A tryptophan on a helix of the target, a DUF2267 domain-containing protein from Streptomyces, sat in the middle of the site covered by this nanobody, with an arginine right beside it. Every structure and effect described here is a computed prediction, and none was tested at the bench.

Target sequence: MTVTTVTTTQDRATATTPGAGVDADGWPALIDAVRDAGQYPTRAEAERITRIVLSALGGHVTGEERVDLARALPAEAARVIASQIPATRPLTAAEFVDSVAARIEGATPATARWDVSSVLSVLPPRVGKDLVNRILAELPPGYALLFGLPELTRAA

Starting nanobody, numbered sequentially rather than by an antibody scheme: EVQLAESGGGLVEPGGSLRLSCAASGRILKILMYGWGRQAPGKQRELVATIDGEDVTDYVDSVKGRFTISRDNAKNTVYLQMNSLKPEDTAVYYCNAIFIDLGGTVKGSWGQGTQVTVSS

Backbone model:
Amino acid sequence: MTVTTVTTTQDRATATTPGAGVDADGWPALIDAVRDAGQYPTRAEAERITRIVLSALGGHVTGEERVDLARALPAEAARVIASQIPATRPLTAAEFVDSVAARIEGATPATARWDVSSVLSVLPPRVGKDLVNRILAELPPGYALLFGLPELTRAA
Amino acid sequence: EVQLAESGGGLVEPGGSLRLSCAASGRILKILMYGWGRQAPGKQRELVATIDGEDVTDYVDSVKGRFTISRDNAKNTVYLQMNSLKPEDTAVYYCNAIFIDLGGTVKGSWGQGTQVTVSS
Repeated sequence: MTVTTVTTTQDRATATTPGAGVDADGWPALIDAVRDAGQYPTRAEAERITRIVLSALGGHVTGEERVDLARALPAEAARVIASQIPATRPLTAAEFVDSVAARIEGATPATARWDVSSVLSVLPPRVGKDLVNRILAELPPGYALLFGLPELTRAA
Repeated sequence: EVQLAESGGGLVEPGGSLRLSCAASGRILKILMYGWGRQAPGKQRELVATIDGEDVTDYVDSVKGRFTISRDNAKNTVYLQMNSLKPEDTAVYYCNAIFIDLGGTVKGSWGQGTQVTVSS
């Protein structure tokens, strides 16, 4: 006899329509997008990188933007971000990349920068450019490029 | 579809130099980042240099000061100038890119590779 461990999902009172679709296929689709952007050989590697980069991001997003980001992302991504204590001083973009490198065995600045961009650059089309620009407004210069966006300019 | 084509590999003596080129072609809206990776026999592929859309560069320590990554936006081409080459630099060198395609989707691609051999 083969015994398989199965975790059953309990009833979820998920909102059905507007906005609720962002969670429906979200975590697997997010991981697939990261894998494609970063060209990772396995889904497991893409998932590890995604968790590390989102964890680092969670240390830099505060206030209303943090809540809005969590609502726009899959539940697993939101949980990773929400579990972080925001830093008292935002890191520069270079320091942010270095902090990611420190969490990855064998990483270099070059591989860490690639990993950061592979994760962050897939976020704007998923959570909306307006939200990402609000996040960027609270960060030092240089983060916009990590998200695949032009540097933030003041709204006219 | 986007294609990356490397050239410039070859055989060189220790202390010598090579310049690799990689041309990106296809349905590209914007290149977000180029990279050069390498894979030596029996080893994992490693990313050795990156350059982004603002010309911010990063290198692994083993090539810092010897290799220079650069790009030409008009030609969608990235370069790797490799100086003071050592036998341990022997590998297949791969160009890669993170880009936005014409449909607005963020994608990545690797080239087919070019062999660099540094003979002792």

At the start, target W114 was surrounded by binder M33, L47, N96 and I98, while target R113 formed salt bridges with binder D52 and D58. Each mutant was made from the running best, and all swaps were in the nanobody.

The first mutant, I98→M in CDR3, was expected to be a stronger binder than the starting design. Isoleucine had rested against target W114 alone, whereas methionine also reached A37, S117 and S118, and binder V106 gained a contact with target A37. The longer, unbranched side chain probably fitted the space beside the tryptophan better. This became the running best.

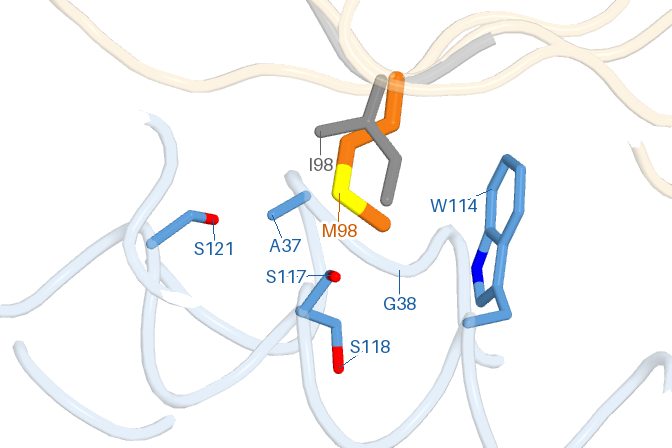
I98→M, with the old side chain in gray, the new one in orange and target residues, including A37, W114, S117 and S118, in blue. The close-ups each come from a single predicted structure, whose polar contacts are dashed; a bond that most other predictions lack is treated as absent in the text.

G108→N, further along CDR3, was predicted to destabilize the complex severely. The glycine backbone had hydrogen-bonded to the backbone of target D36 and to target Q39. The mutant had no reliable pose, but a side chain may well have crowded that close approach.

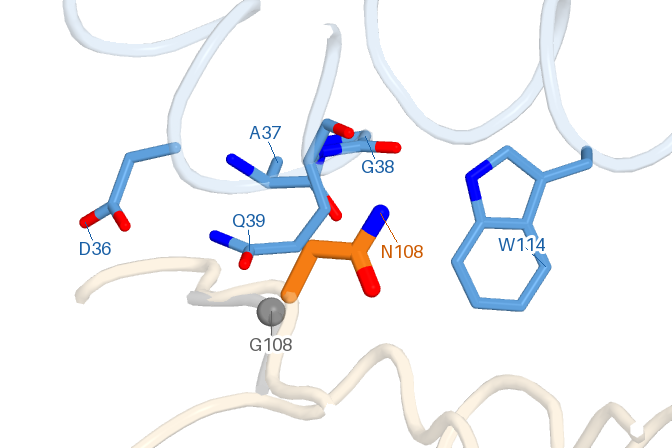
G108→N overlaid on the earlier pose, with target D36, A37, Q39 and W114.

Swapping V106→H and K107→V together in CDR3 gave what was expected to be a much weaker binder. V106 had lain against target A37 and S121, while K107 only grazed target D36 and A37. Histidine may have been too bulky or polar for the valine's place, but the docking was uncertain and neither swap was isolated.

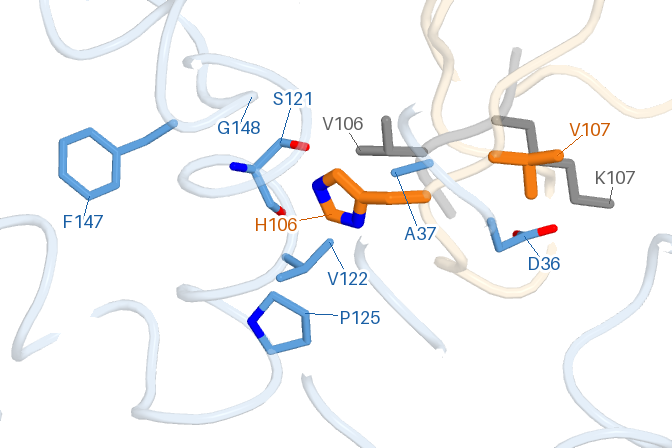
V106→H and K107→V, with target residues including D36, A37, S121 and V122.

With G104→S, also in CDR3, predicted binding was essentially unchanged. The glycine had only brushed target P125, and serine found no lasting partner, as might be expected at the rim of a site. Binder V56 settled against target R113 without evident benefit, and the swap was not kept.

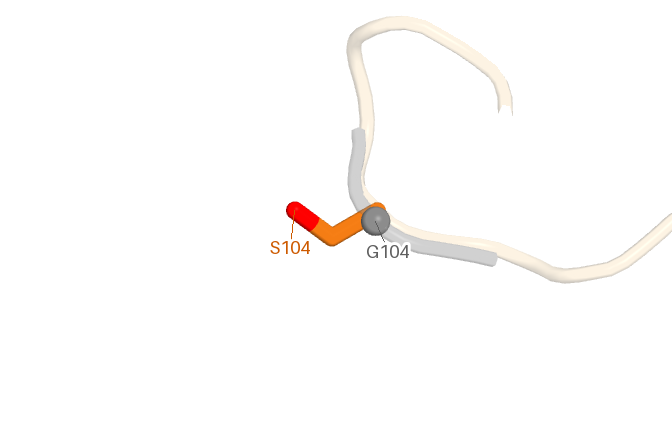
G104→S, with no target residue near enough to be drawn.

The G108→S mutant was expected to be a weaker binder. Serine kept the backbone hydrogen bond to target Q39, bonded to the backbone of target A37 and touched W114, and binder V56 again met target R113. However, the backbone pairing with target D36 was gone, which suggests that the original geometry was worth more than the added contacts.

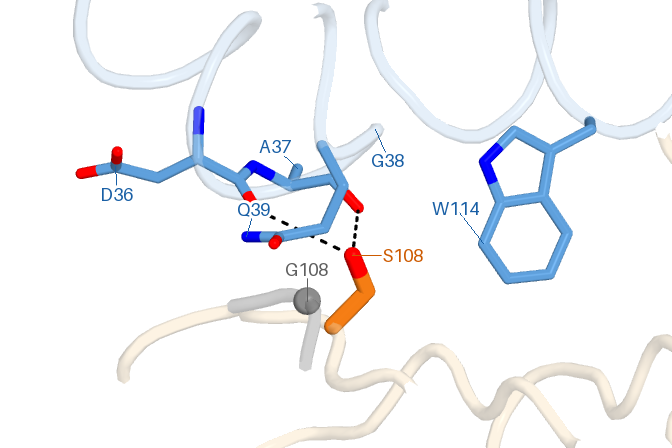
G108→S beside target D36, A37, Q39 and W114.

A large destabilization was predicted for M98→T. Methionine had spanned target A37, W114, S117 and S118, and with threonine the nanobody could not be placed with confidence. Threonine is smaller and more polar than either methionine or isoleucine, so it probably covered the tryptophan poorly.

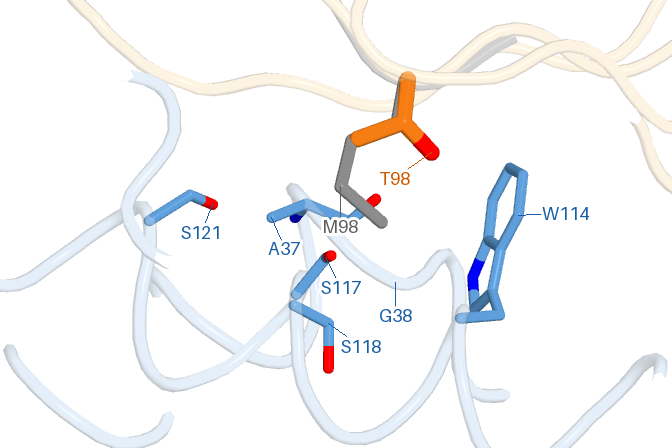
M98→T overlaid on the earlier pose, with target A37, W114, S117 and S118.

Y34→D in CDR1, combined with D52→S in CDR2, was predicted to destabilize the complex. Y34 had lightly touched target W114, and D52 had lain against target R113 and formed a salt bridge with it. Neither replacement held a steady contact, and binder E54 ended up near the like-charged target E151. Lost contacts and repulsion could both have contributed, and the two swaps cannot be judged separately.

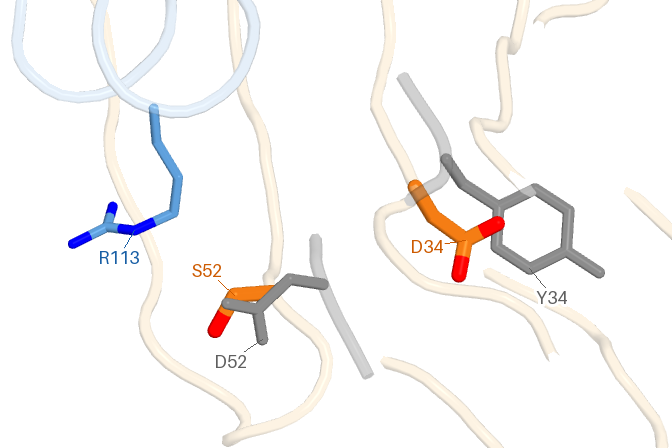
D52→S and Y34→D, shown with target R113.

The mutant pairing G35→N in CDR1 with K107→Y in CDR3 was expected to be a far weaker binder. The original residues had made only glancing contacts, G35 with target W114 and K107 with target D36 and A37. No dependable pose emerged, and those light contacts did not explain the size of the loss.

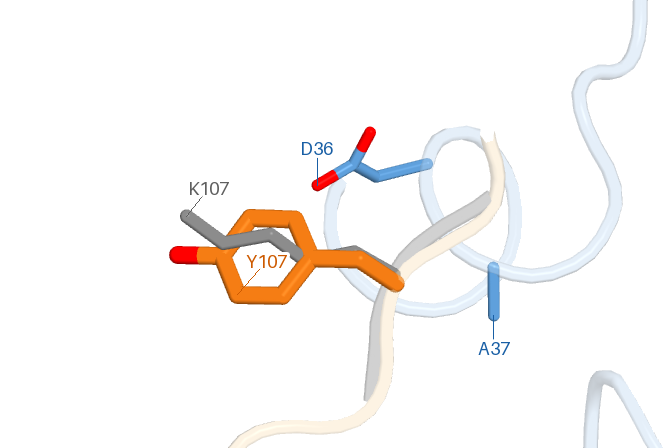
K107→Y overlaid on the earlier pose, next to target D36 and A37.

Reversing a CDR2 charge with D52→R was predicted to destabilize the complex greatly. The aspartate had paired with target R113, and arginine would put a long, positive side chain beside another. Repulsion or crowding is a reasonable inference, although there was no trustworthy pose to confirm either.

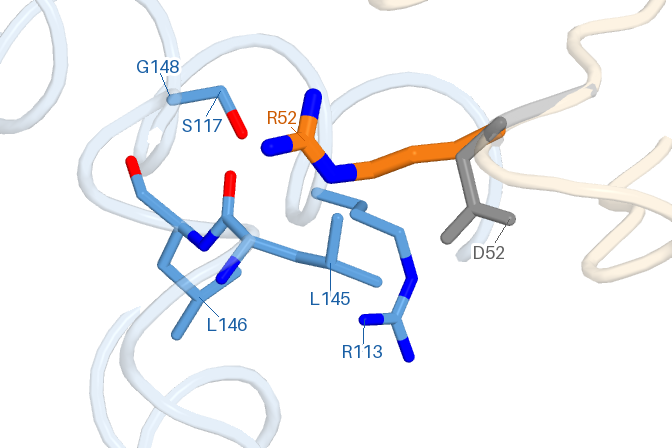
D52→R overlaid on the earlier pose, with target R113, S117, L145 and L146.

For G108→F, the expectation was a much weaker binder. The mutant had no convincing binding mode. An aromatic ring presumably could not fit where glycine had brought the main chain within hydrogen-bonding distance of target D36 and Q39.

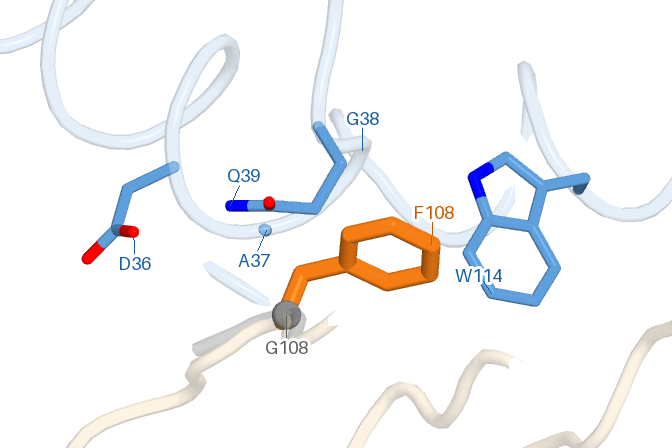
G108→F overlaid on the earlier pose, with target D36, A37, Q39 and W114.

G35→N on its own was predicted to destabilize the complex sharply, and it left the pose unresolved. This swap was therefore enough to account for the earlier loss alongside K107→Y, whose own effect remained unknown. Glycine had only skimmed target W114, but it may have left room that the ring or neighboring binder side chains needed.

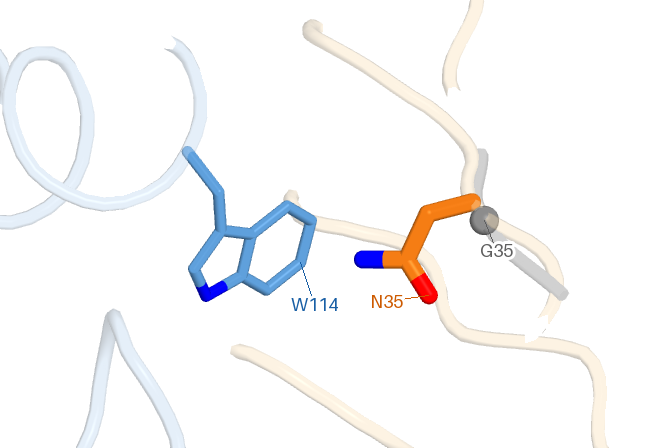
G35→N, shown with target W114.

Another CDR1 swap, M33→Q, was expected to make a far weaker binder. Methionine had nestled against target R113 and W114, whereas the glutamine mutant could not be docked reliably. The two side chains are similar in length, so the likely problem was a polar amide in a place suited to nonpolar packing. The running best still carried only I98→M.

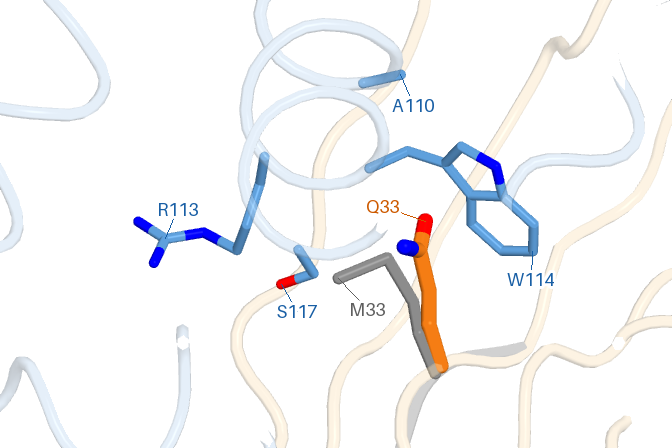
M33→Q overlaid on the earlier pose, with target A110, R113, W114 and S117.

K30→R in CDR1, together with V56→I in CDR2, was predicted to stabilize the complex greatly. Lysine had only grazed target L145, L149 and P150, while arginine hydrogen-bonded to the backbone of target G148 and leaned on P150. At binder position 56, the larger isoleucine turned a marginal contact with target R113 into real packing. A guanidinium group suits an exposed backbone carbonyl, and an aliphatic side chain suits an arginine's hydrocarbon stem, so either swap or both may have helped. Both were carried into the running best.

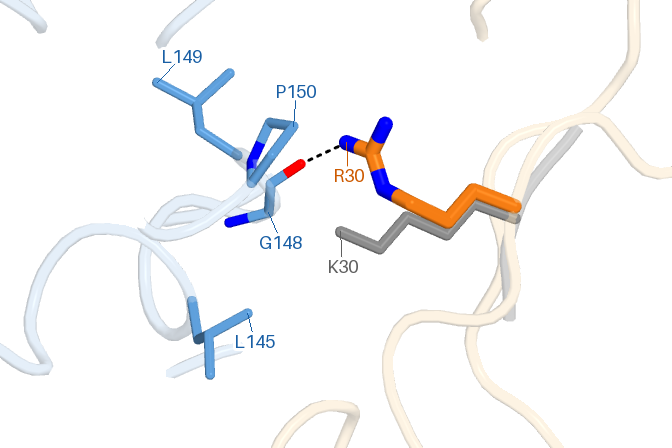
K30→R beside target L145, G148, L149 and P150.

The CDR3 swap T105→V left the predicted stability about where it was. Neither residue made a persistent contact with the target, so the added hydrophobicity apparently had nothing to cover. Threonine stayed.

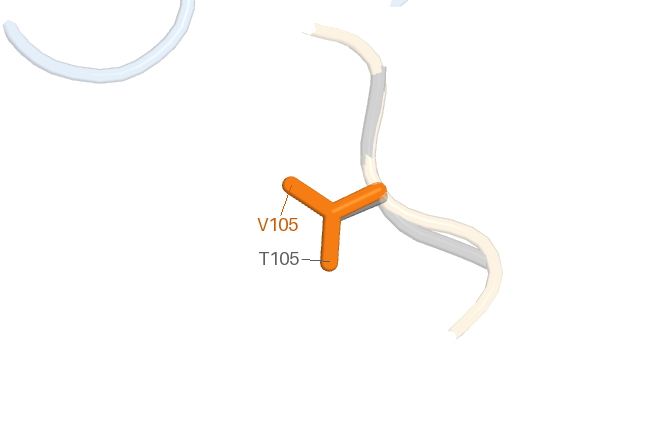
T105→V, with no target residue close enough to appear.

With G108→M, the nanobody was expected to be a much weaker binder, and no credible pose was found. Even a flexible side chain seemed incompatible with the glycine's backbone bonds to target D36 and Q39. Asparagine, phenylalanine and methionine all cost more than serine, which points to size rather than polarity.

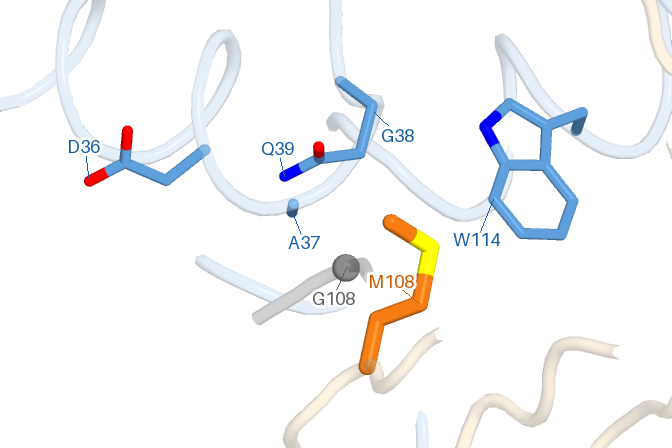
G108→M overlaid on the earlier pose, with target D36, A37, Q39 and W114.

D52→L in CDR2 was predicted to stabilize the complex, and it joined the running best. Leucine gave up the salt bridge and instead packed against target R113 and L145, while binder E54 lost its contact with L145. Binder D58 still paired with target R113, so another acid was apparently dispensable. Nonpolar packing at position 52 would also fit the earlier results, since serine offered little surface and arginine brought a like charge, though both were tried before R30 and I56 were present.

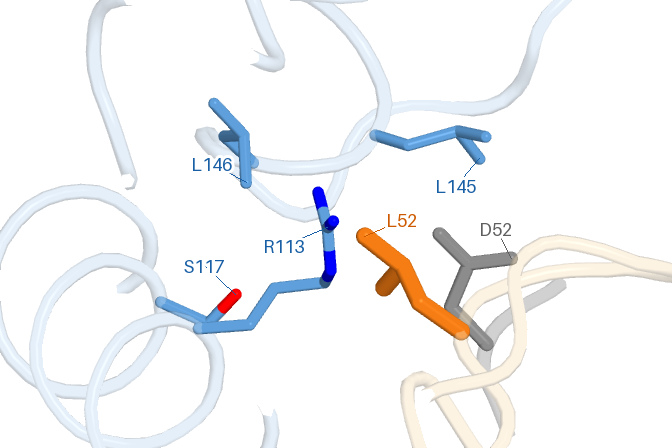
D52→L among target R113, S117, L145 and L146.

The best design overall carried K30→R, D52→L, V56→I and I98→M, and was expected to be a far stronger binder than the start, with a confidently modelled interface.

Final sequence: EVQLAESGGGLVEPGGSLRLSCAASGRILRILMYGWGRQAPGKQRELVATILGEDITDYVDSVKGRFTISRDNAKNTVYLQMNSLKPEDTAVYYCNAMFIDLGGTVKGSWGQGTQVTVSS

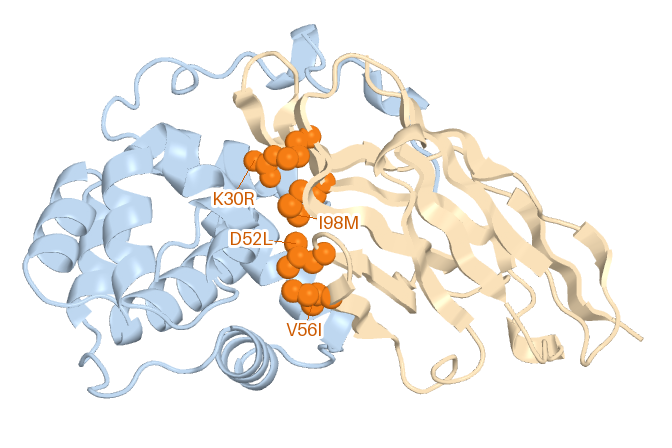
The whole final complex, with the target in pale blue, the binder in pale orange and the side chains that differ from the start as orange spheres.

For this target, the predictions favored a largely nonpolar surround for W114, with methionines at binder positions 33 and 98 alongside binder L47 and N96. Around target R113, they favored aliphatic packing from binder L52 and I56, with binder D58 supplying the salt bridge. At the edges, binder G108 held the backbone against target D36 and Q39, binder V106 covered target A37 and S121, and binder R30 reached the target loop at G148 and P150, although its benefit was seen only together with I56. The predictions argued against any replacement tried for glycine at binder position 108, asparagine at 35, polar residues at 33 or 98, and a positive charge at 52, while the swaps at 104 and 105 made little difference.